The target was a HIT family protein from the Terrabacteria group: MCLFCRIIHQEIPSYKIYEDEHTYAFLDIFPMSKGHTLVVPKHHSEHVLEASDETIHRCFEVIKIITKHYDEVLKATGYNIVSNVHESSGQSVFHTHFHIIPRYKVDHHLFESFKQVKEQIDLFSLHQDIKL

The starting design was a 65-residue minibinder: GLSQKEIARIILIYHLEDLLKRTNDPDIKELYKLVKSKEEVDIKIFEDGLEIFTKDGRKFRIPRI

A model of the two together, with the target as the first chain:
């Protein structure tokens, strides 16, 4: 049973924000910003690309509810909605989850942490190789 | 109820247990023992991980949750 399953089953305490039959949301105990929230489906899948379309849809319904609430109670002015897939993206808990990271007008942007690739990318050549 | 620090420690213990299912890293094993023994630690939070400092100046780095 993974960490998030234990939180959903209340074996580990959490600061719950929202719960319904399919979805549990709680504050990240190591927050990147005020109101950093995790939205977690109760049905176990390892990451968002493995989750069913229905699971993803339900999680985003909850994300919309929570962000509308945070607009008012936190006065958040922006959000990063993030789901990491596999270890190379930083995923360390293998239970599908979405981060809601509230931002405030003078806050750091998530993209300030991303490094632009040093090598120039030939977009025409790349497009020919990967297009569907 | 439990304080935020107590909840964070409980969550950190379970996170370390999950990490130890996938690694034999001796630093993670040592950190797990320290946190379970209720040794106070300071935690710095980064986008890509946690840095954990013990009272005696040791530093550990683990993936964030």

All structures and outcomes described here were computed, and none was measured in an assay.

The binder's first helix lay across the target's N-terminal region, with Ile7, Ile11 and Tyr14 against a patch including target Leu3, Ile12, Pro13 and Ile29. Further along, binder Asp18 hydrogen-bonded to the backbone of target Leu3. Binder Ala8, Ile43, Ile45 and Leu50 gathered around target Phe30, while the binder's tail, Pro63 to Ile65, reached target Asp28, Ser92 and Val93. Each variant was made from, and compared with, the best design up to that point, called the parent.

The first variant was Ala8→Phe/Phe46→Leu/Pro63→Tyr. Helical Ala8 had rested on target Phe30, Phe46 in the first strand had grazed target Met32, and Pro63 had met target Ser92. Predicted engagement of the target waned sharply. No reliable bound arrangement emerged, so the new contacts could not be read. A ring at position 8 may have crowded target Phe30, though any of the substitutions could have contributed.

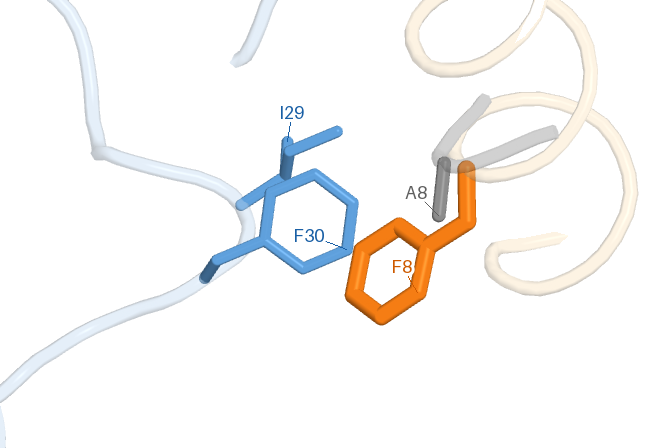
Ala8→Phe beside target Ile29 and Phe30, with the old side chain gray, the new one orange and target residues blue. Here and below, any dashes link polar atoms that lie close in one sampled model; a bond that most other predictions lack is treated as absent in the text.

Arg22→Tyr/Arg64→Met replaced two positive charges. Arg22, on the first helix, had formed a salt bridge with target Glu87 and leaned on Phe94. Arg64 had paired with target Asp28, hydrogen-bonded to the Phe30 backbone and touched Met32. The change greatly impaired modelled binding. Tyr22 found no lasting partner. Met64 kept the contact with target Met32 and a backbone hydrogen bond to target Ser92, but lost both polar side-chain interactions, which methionine cannot supply. That loss probably mattered, although it was not tested alone.

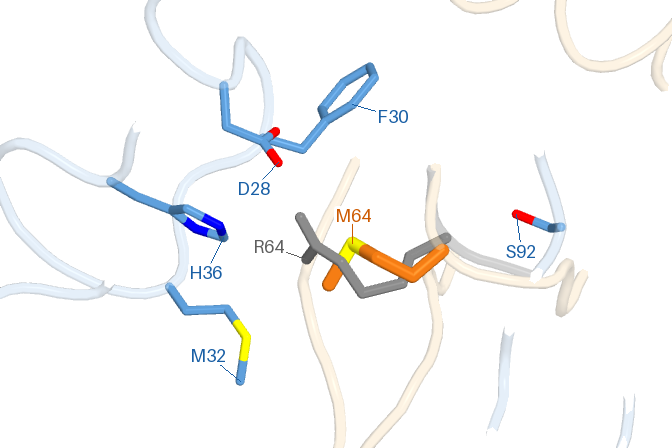
Arg64→Met with target Asp28, Phe30, Met32 and Ser92.

In Ile7→Tyr/Leu50→Met, the original isoleucine had lain against target Pro13, Tyr15 and Ile29, and the leucine, in the second strand, against target Phe30. The prediction placed this variant far below the parent. Both new residues kept the same partners, while binder Ile45 lost target Pro31. The contacts did little to explain so large a drop, though the bigger ring may have fitted poorly.

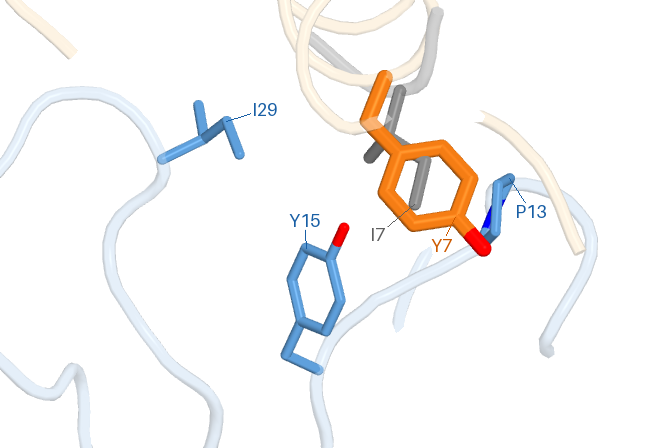
Ile7→Tyr with target Pro13, Tyr15 and Ile29.

Ile7→Val/Ile11→Val/Arg22→Met shortened two helix residues and removed the charge that had faced target Glu87. Besides the contacts of Ile7, this put at stake those of Ile11 with target Leu3, Ile12 and Ile29. The model expected binding to hold. Val7 lost target Tyr15, Val11 lost target Ile12, and Met22 kept only target Phe94. The helix apparently tolerated smaller side chains, and the salt bridge seemed dispensable in this combination.

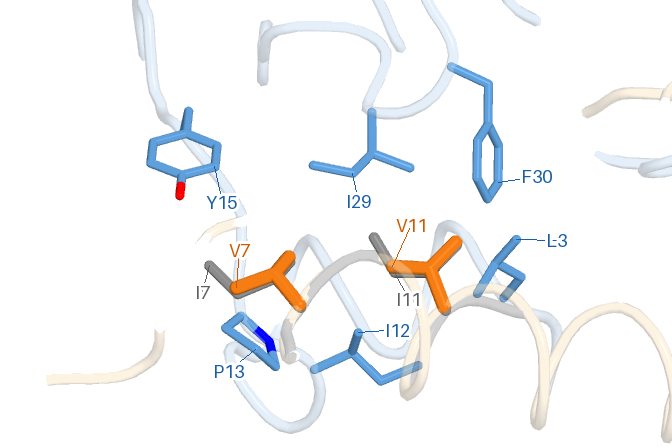
Ile11→Val and Ile7→Val with target Leu3, Ile12, Pro13, Tyr15 and Ile29.

Next came Ile11→Phe/Tyr14→Thr/Ile45→Tyr. Ile11 had occupied the hydrophobic patch, Tyr14 had covered target Arg6 and Ile12, and Ile45, in the first strand, had touched target Phe30 and Pro31. Per the model, binding moved downward. Phe11 gave up target Leu3 and reached target Ile7 and Phe26, Thr14 traded target Arg6 for Leu3, and Tyr45 traded target Phe30 for Met32. The new partners presumably did not repay the disturbed packing, but the cost could not be assigned to one position.

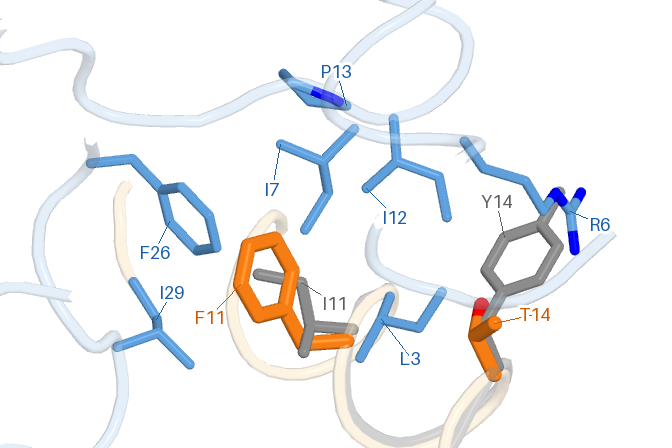
Ile11→Phe and Tyr14→Thr with target Leu3, Arg6, Ile7, Ile12 and Phe26.

Phe46→Lys altered a strand residue that had only brushed target Met32. Predicted engagement intensified, and this variant became the parent. Lys46 made equally little contact, so the interface offered no direct explanation. Lysine may simply have suited a peripheral position better than a hydrophobic ring. In this new parent, Arg22 touched target Phe94 without its salt bridge, and Ile65 held steadily only to target Val93.

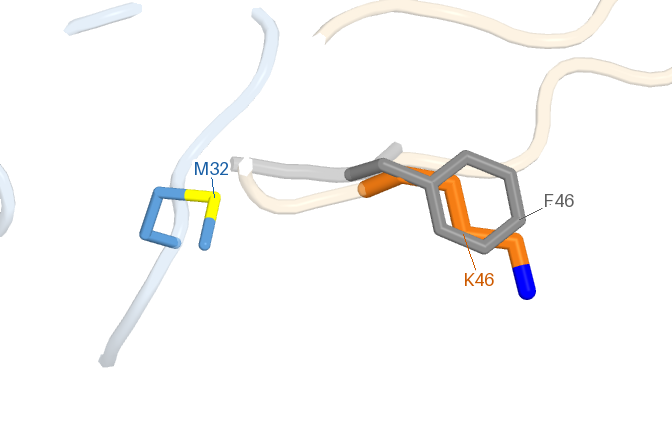
Phe46→Lys near target Met32.

Leu12→Ser/Arg22→Tyr/Leu50→Ile changed a helix leucine at the fringe of target Phe30, the arginine on target Phe94, and the strand leucine that sat on Phe30. Modelled binding was severely impaired. Each replacement kept its predecessor's partner, but binder Ile7 lost target Ile29 and binder Ile45 lost target Pro31. Serine's poorer packing or isoleucine's different branching may have shifted the binder, and the tyrosine could also have contributed.

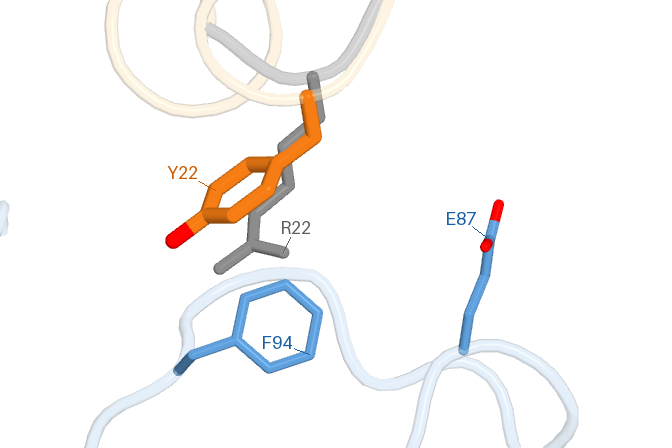
Arg22→Tyr with target Glu87 and Phe94.

With Ile7→Met/Ile45→Thr, one isoleucine had faced target Pro13, Tyr15 and Ile29, and the other target Phe30 and Pro31. The prediction put the variant about level with the parent, which was retained. Met7 exchanged target Ile29 for Ser14. Thr45 stayed on target Phe30, hydrogen-bonded to its backbone, and exchanged Pro31 for Met32. Threonine is branched like isoleucine, which may have let it fit, but its extra hydrogen bond brought no evident net benefit.

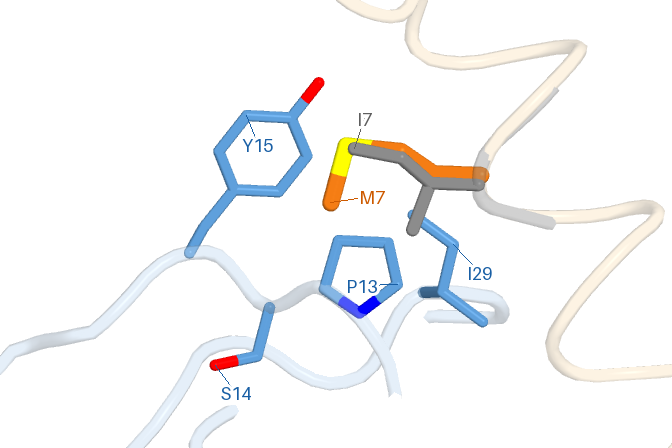
Ile7→Met with target Pro13, Ser14, Tyr15 and Ile29.

Phe53→Glu put a charge in the second strand, where the phenylalanine had made no persistent contact with the target. The model expected binding to stay much the same. Glu53 also remained clear of the target, which probably explained why so drastic a chemical change mattered so little.

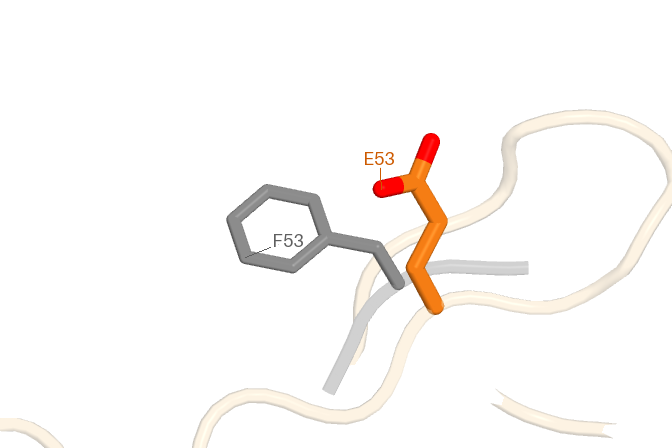
Phe53→Glu, with no target residue near enough to be drawn.

Ala8→Trp was a single substitution at the alanine lying against target Phe30. Per the model, binding moved steeply downward. Trp8 touched target Ile29 and Phe30 and hydrogen-bonded to the Ile29 backbone, while binder Ile45 lost target Pro31. Together with the earlier variant containing Phe8, this suggested that the helix approached too closely here to accommodate a ring, whatever contacts it added.

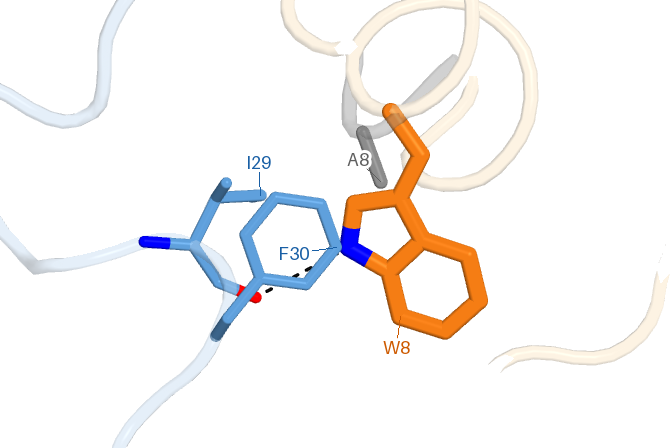
Ala8→Trp with target Ile29 and Phe30.

Arg22→Trp replaced the arginine that had leaned on target Phe94. Predicted engagement waned. Trp22 lay against target Glu87 and no longer touched Phe94. Since methionine had been tolerated here and both tyrosine variants had fared badly, the position seemed to prefer a flexible chain to a rigid ring, with charge less important.

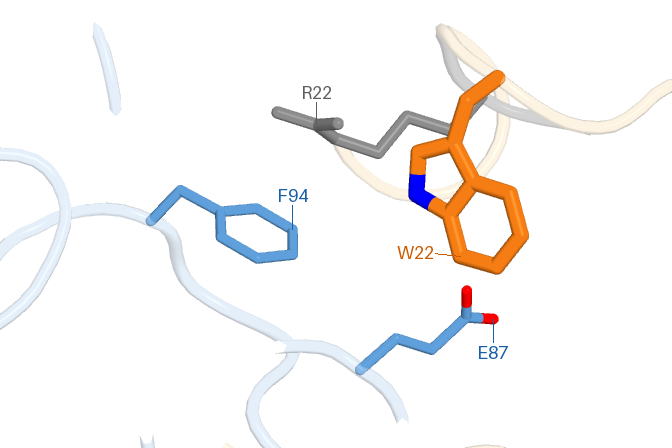
Arg22→Trp with target Glu87 and Phe94.

Ile45→Met/Ile65→Tyr changed the strand residue on target Phe30 and Pro31 and the terminal residue on target Val93. The pair impaired modelled binding. Met45 exchanged target Pro31 for Met32. Tyr65 spread over target Leu3, Phe4, Phe30, Leu38 and Val93, and hydrogen-bonded to target Asp28 and the Ile29 backbone. This richer network did not explain the decline. Burying a hydroxyl may have been costly, or Met45 may have fitted less well.

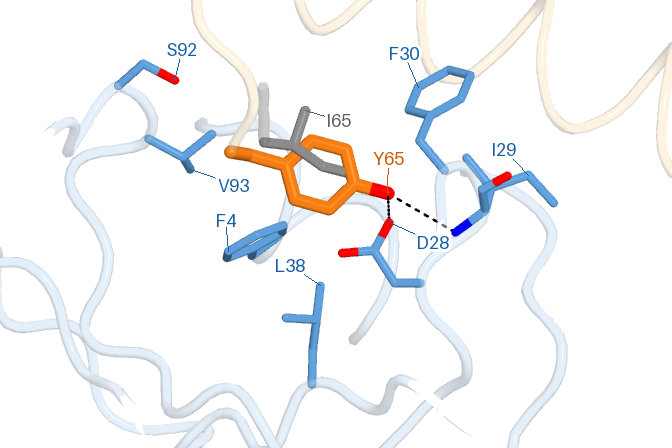
Ile65→Tyr with target Phe4, Asp28, Ile29, Phe30, Leu38 and Val93.

Leu2→Met lay near the binder's N-terminus, where leucine had only skimmed target Pro13 and Tyr15. The prediction placed it roughly level with the parent. Met2 settled on target Pro13, but a contact at this edge of the interface was probably worth little.

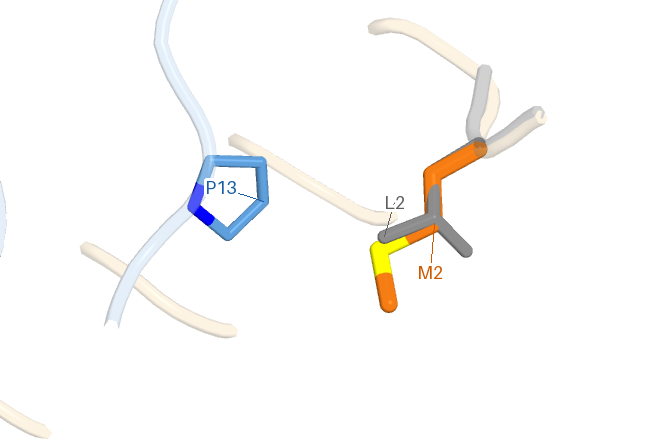
Leu2→Met with target Pro13.

Ile7→Met/Ile11→Thr/Leu34→Lys combined changes at the two helix isoleucines over target Leu3, Ile12, Pro13, Tyr15 and Ile29 with one in the second helix, which had no stable target contact at that position. The model expected binding to rise, and all three substitutions passed into the new parent. Met7 lay along target Pro13, Ser14 and Tyr15, Thr11 kept target Leu3 and Ile29, and Lys34 stayed off the target. Binder Ile65 also gained target Asp28. A flexible residue beside a smaller one may have seated the helix better, although Lys34 could have helped indirectly.

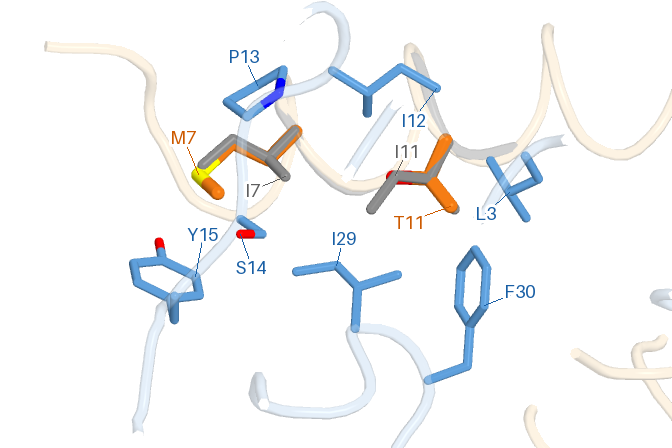
Ile11→Thr and Ile7→Met with target Leu3, Pro13, Ser14, Tyr15 and Ile29.

Glu39→Gln/Glu47→Tyr removed two negative charges from loops. Glu39 had lacked a regular partner, whereas Glu47 had touched target Met32 and hydrogen-bonded to His108 and Ser113. Per the model, binding moved neither up nor down to any clear degree. Gln39 remained uninvolved, and Tyr47 kept only target Met32. The lost hydrogen bonds may have been worth little if water could readily replace them.

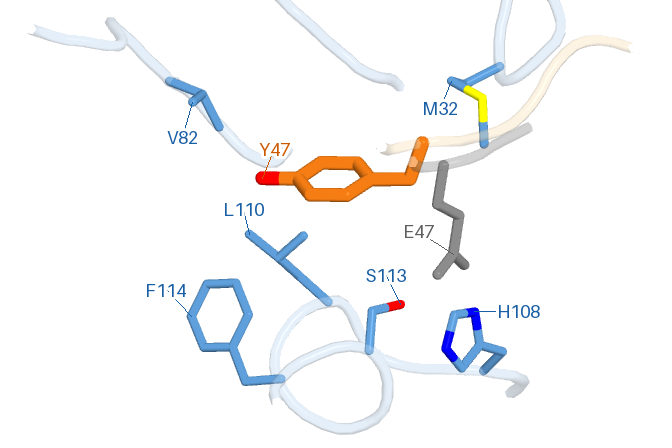
Glu47→Tyr with target Met32, His108 and Ser113.

Met7→Tyr/Thr11→Trp/Arg64→Leu altered the methionine along target Pro13 to Tyr15, the threonine on target Leu3 and Ile29, and the arginine paired with target Asp28. Predicted engagement waned drastically. Tyr7 added target Ile29, and Trp11 left target Leu3 to reach target Ile7, Phe26, Asp28 and Leu38. Leu64 lost the salt bridge and the hydrogen bond to the target Phe30 backbone. Crowding under the helix and a weaker tail anchor were both plausible causes, each echoing earlier variants.

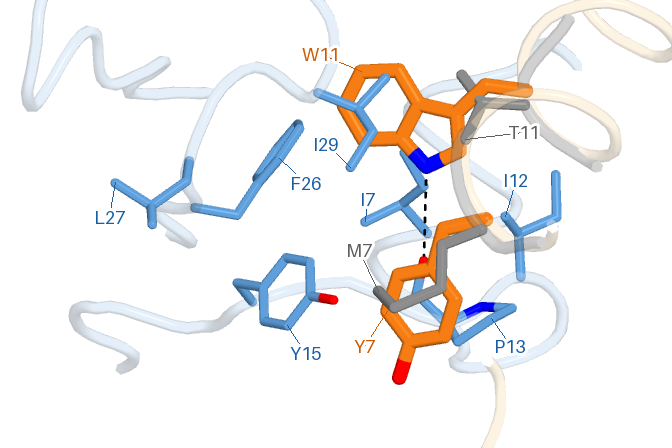
Thr11→Trp and Met7→Tyr with target Ile7, Pro13, Tyr15, Phe26 and Ile29.

In Gln4→Asn/Leu50→Ile, the helix glutamine had lightly touched target Tyr15 and Ile29, and the leucine had rested on target Phe30. The substitutions weakened modelled binding. Asn4 gained a hydrogen bond to target Tyr15 and Ile50 stayed on target Phe30, so the contacts left the result unexplained. Every variant replacing Leu50 had lost ground, hinting that its shape mattered, though it was never changed alone.

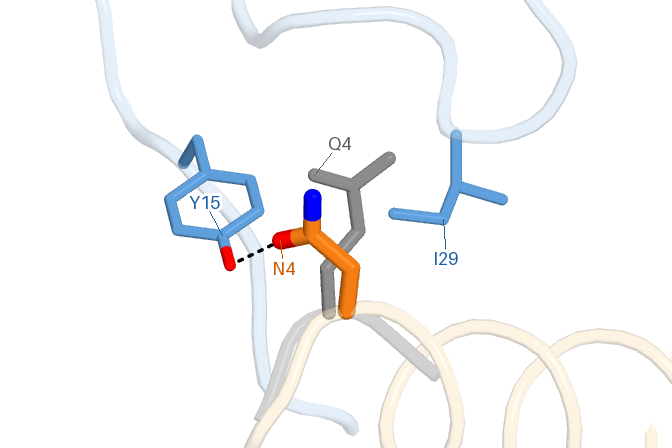
Gln4→Asn with target Tyr15 and Ile29.

Lys38→Gly/Ile65→Leu changed a loop lysine with no sustained target contact and the terminal isoleucine, which in this parent touched target Leu3, Asp28, Phe30 and Val93. The prediction placed the variant above the parent, and both substitutions were kept. Leu65 nestled against target Phe4, Phe30 and Leu38, and binder Arg22 gained a salt bridge with target Glu46. Gly38 stayed away from the target. Leucine may have matched this hydrophobic pocket better, or glycine may have eased the binder's loop.

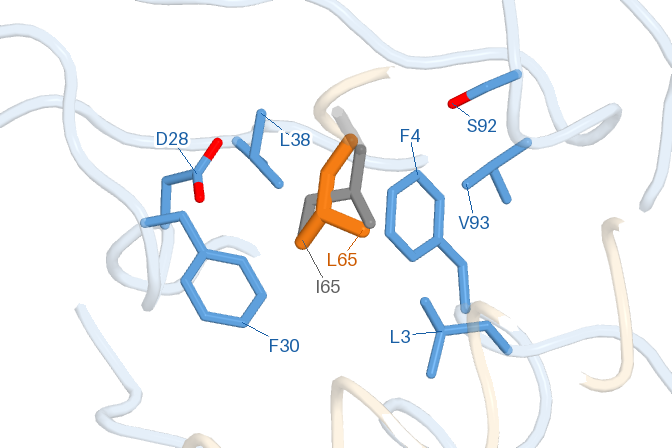
Ile65→Leu with target Leu3, Phe4, Asp28, Phe30, Leu38 and Val93.

That variant was the best overall. It carried Ile7→Met/Ile11→Thr/Leu34→Lys/Lys38→Gly/Phe46→Lys/Ile65→Leu, had a confidently modelled interface, and was predicted to bind far better than the starting design.

Its sequence was: GLSQKEMARITLIYHLEDLLKRTNDPDIKELYKKVKSGEEVDIKIKEDGLEIFTKDGRKFRIPRL

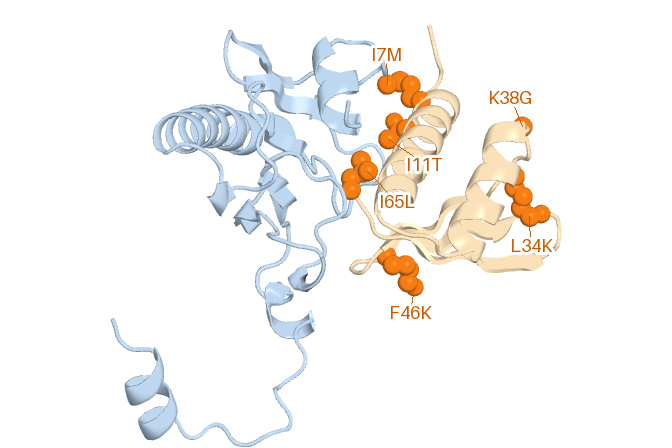
The final complex, with the target pale blue, the binder pale orange and the side chains that differ from the start as orange spheres.

The predictions favored a binder that enclosed target Phe30 with a small Ala8 and the aliphatic Ile43, Ile45 and Leu50. On the helix, they favored flexible methionine at position 7 along target Pro13 to Tyr15, and compact threonine at position 11 against target Leu3 and Ile29. Binder Tyr14 and Asp18 remained beside them, contacting target Arg6 and the Leu3 backbone, though neither was tested alone. Position 22 suited a long, flexible side chain on target Phe94. At the tail, the preferred pairing was Arg64, bonded to target Asp28 and the Phe30 backbone, with Leu65 among target Phe4, Phe30 and Leu38. Lysine was preferred to phenylalanine at peripheral position 46.

The predictions argued against aromatic rings at binder positions 8 and 22. Less directly, because the evidence came from combined substitutions, they also argued against rings at 7, 11, 45 and 65 and against replacing Leu50 or Arg64. In these models, side chains that fitted the available space served better than bulkier ones that touched more of the target.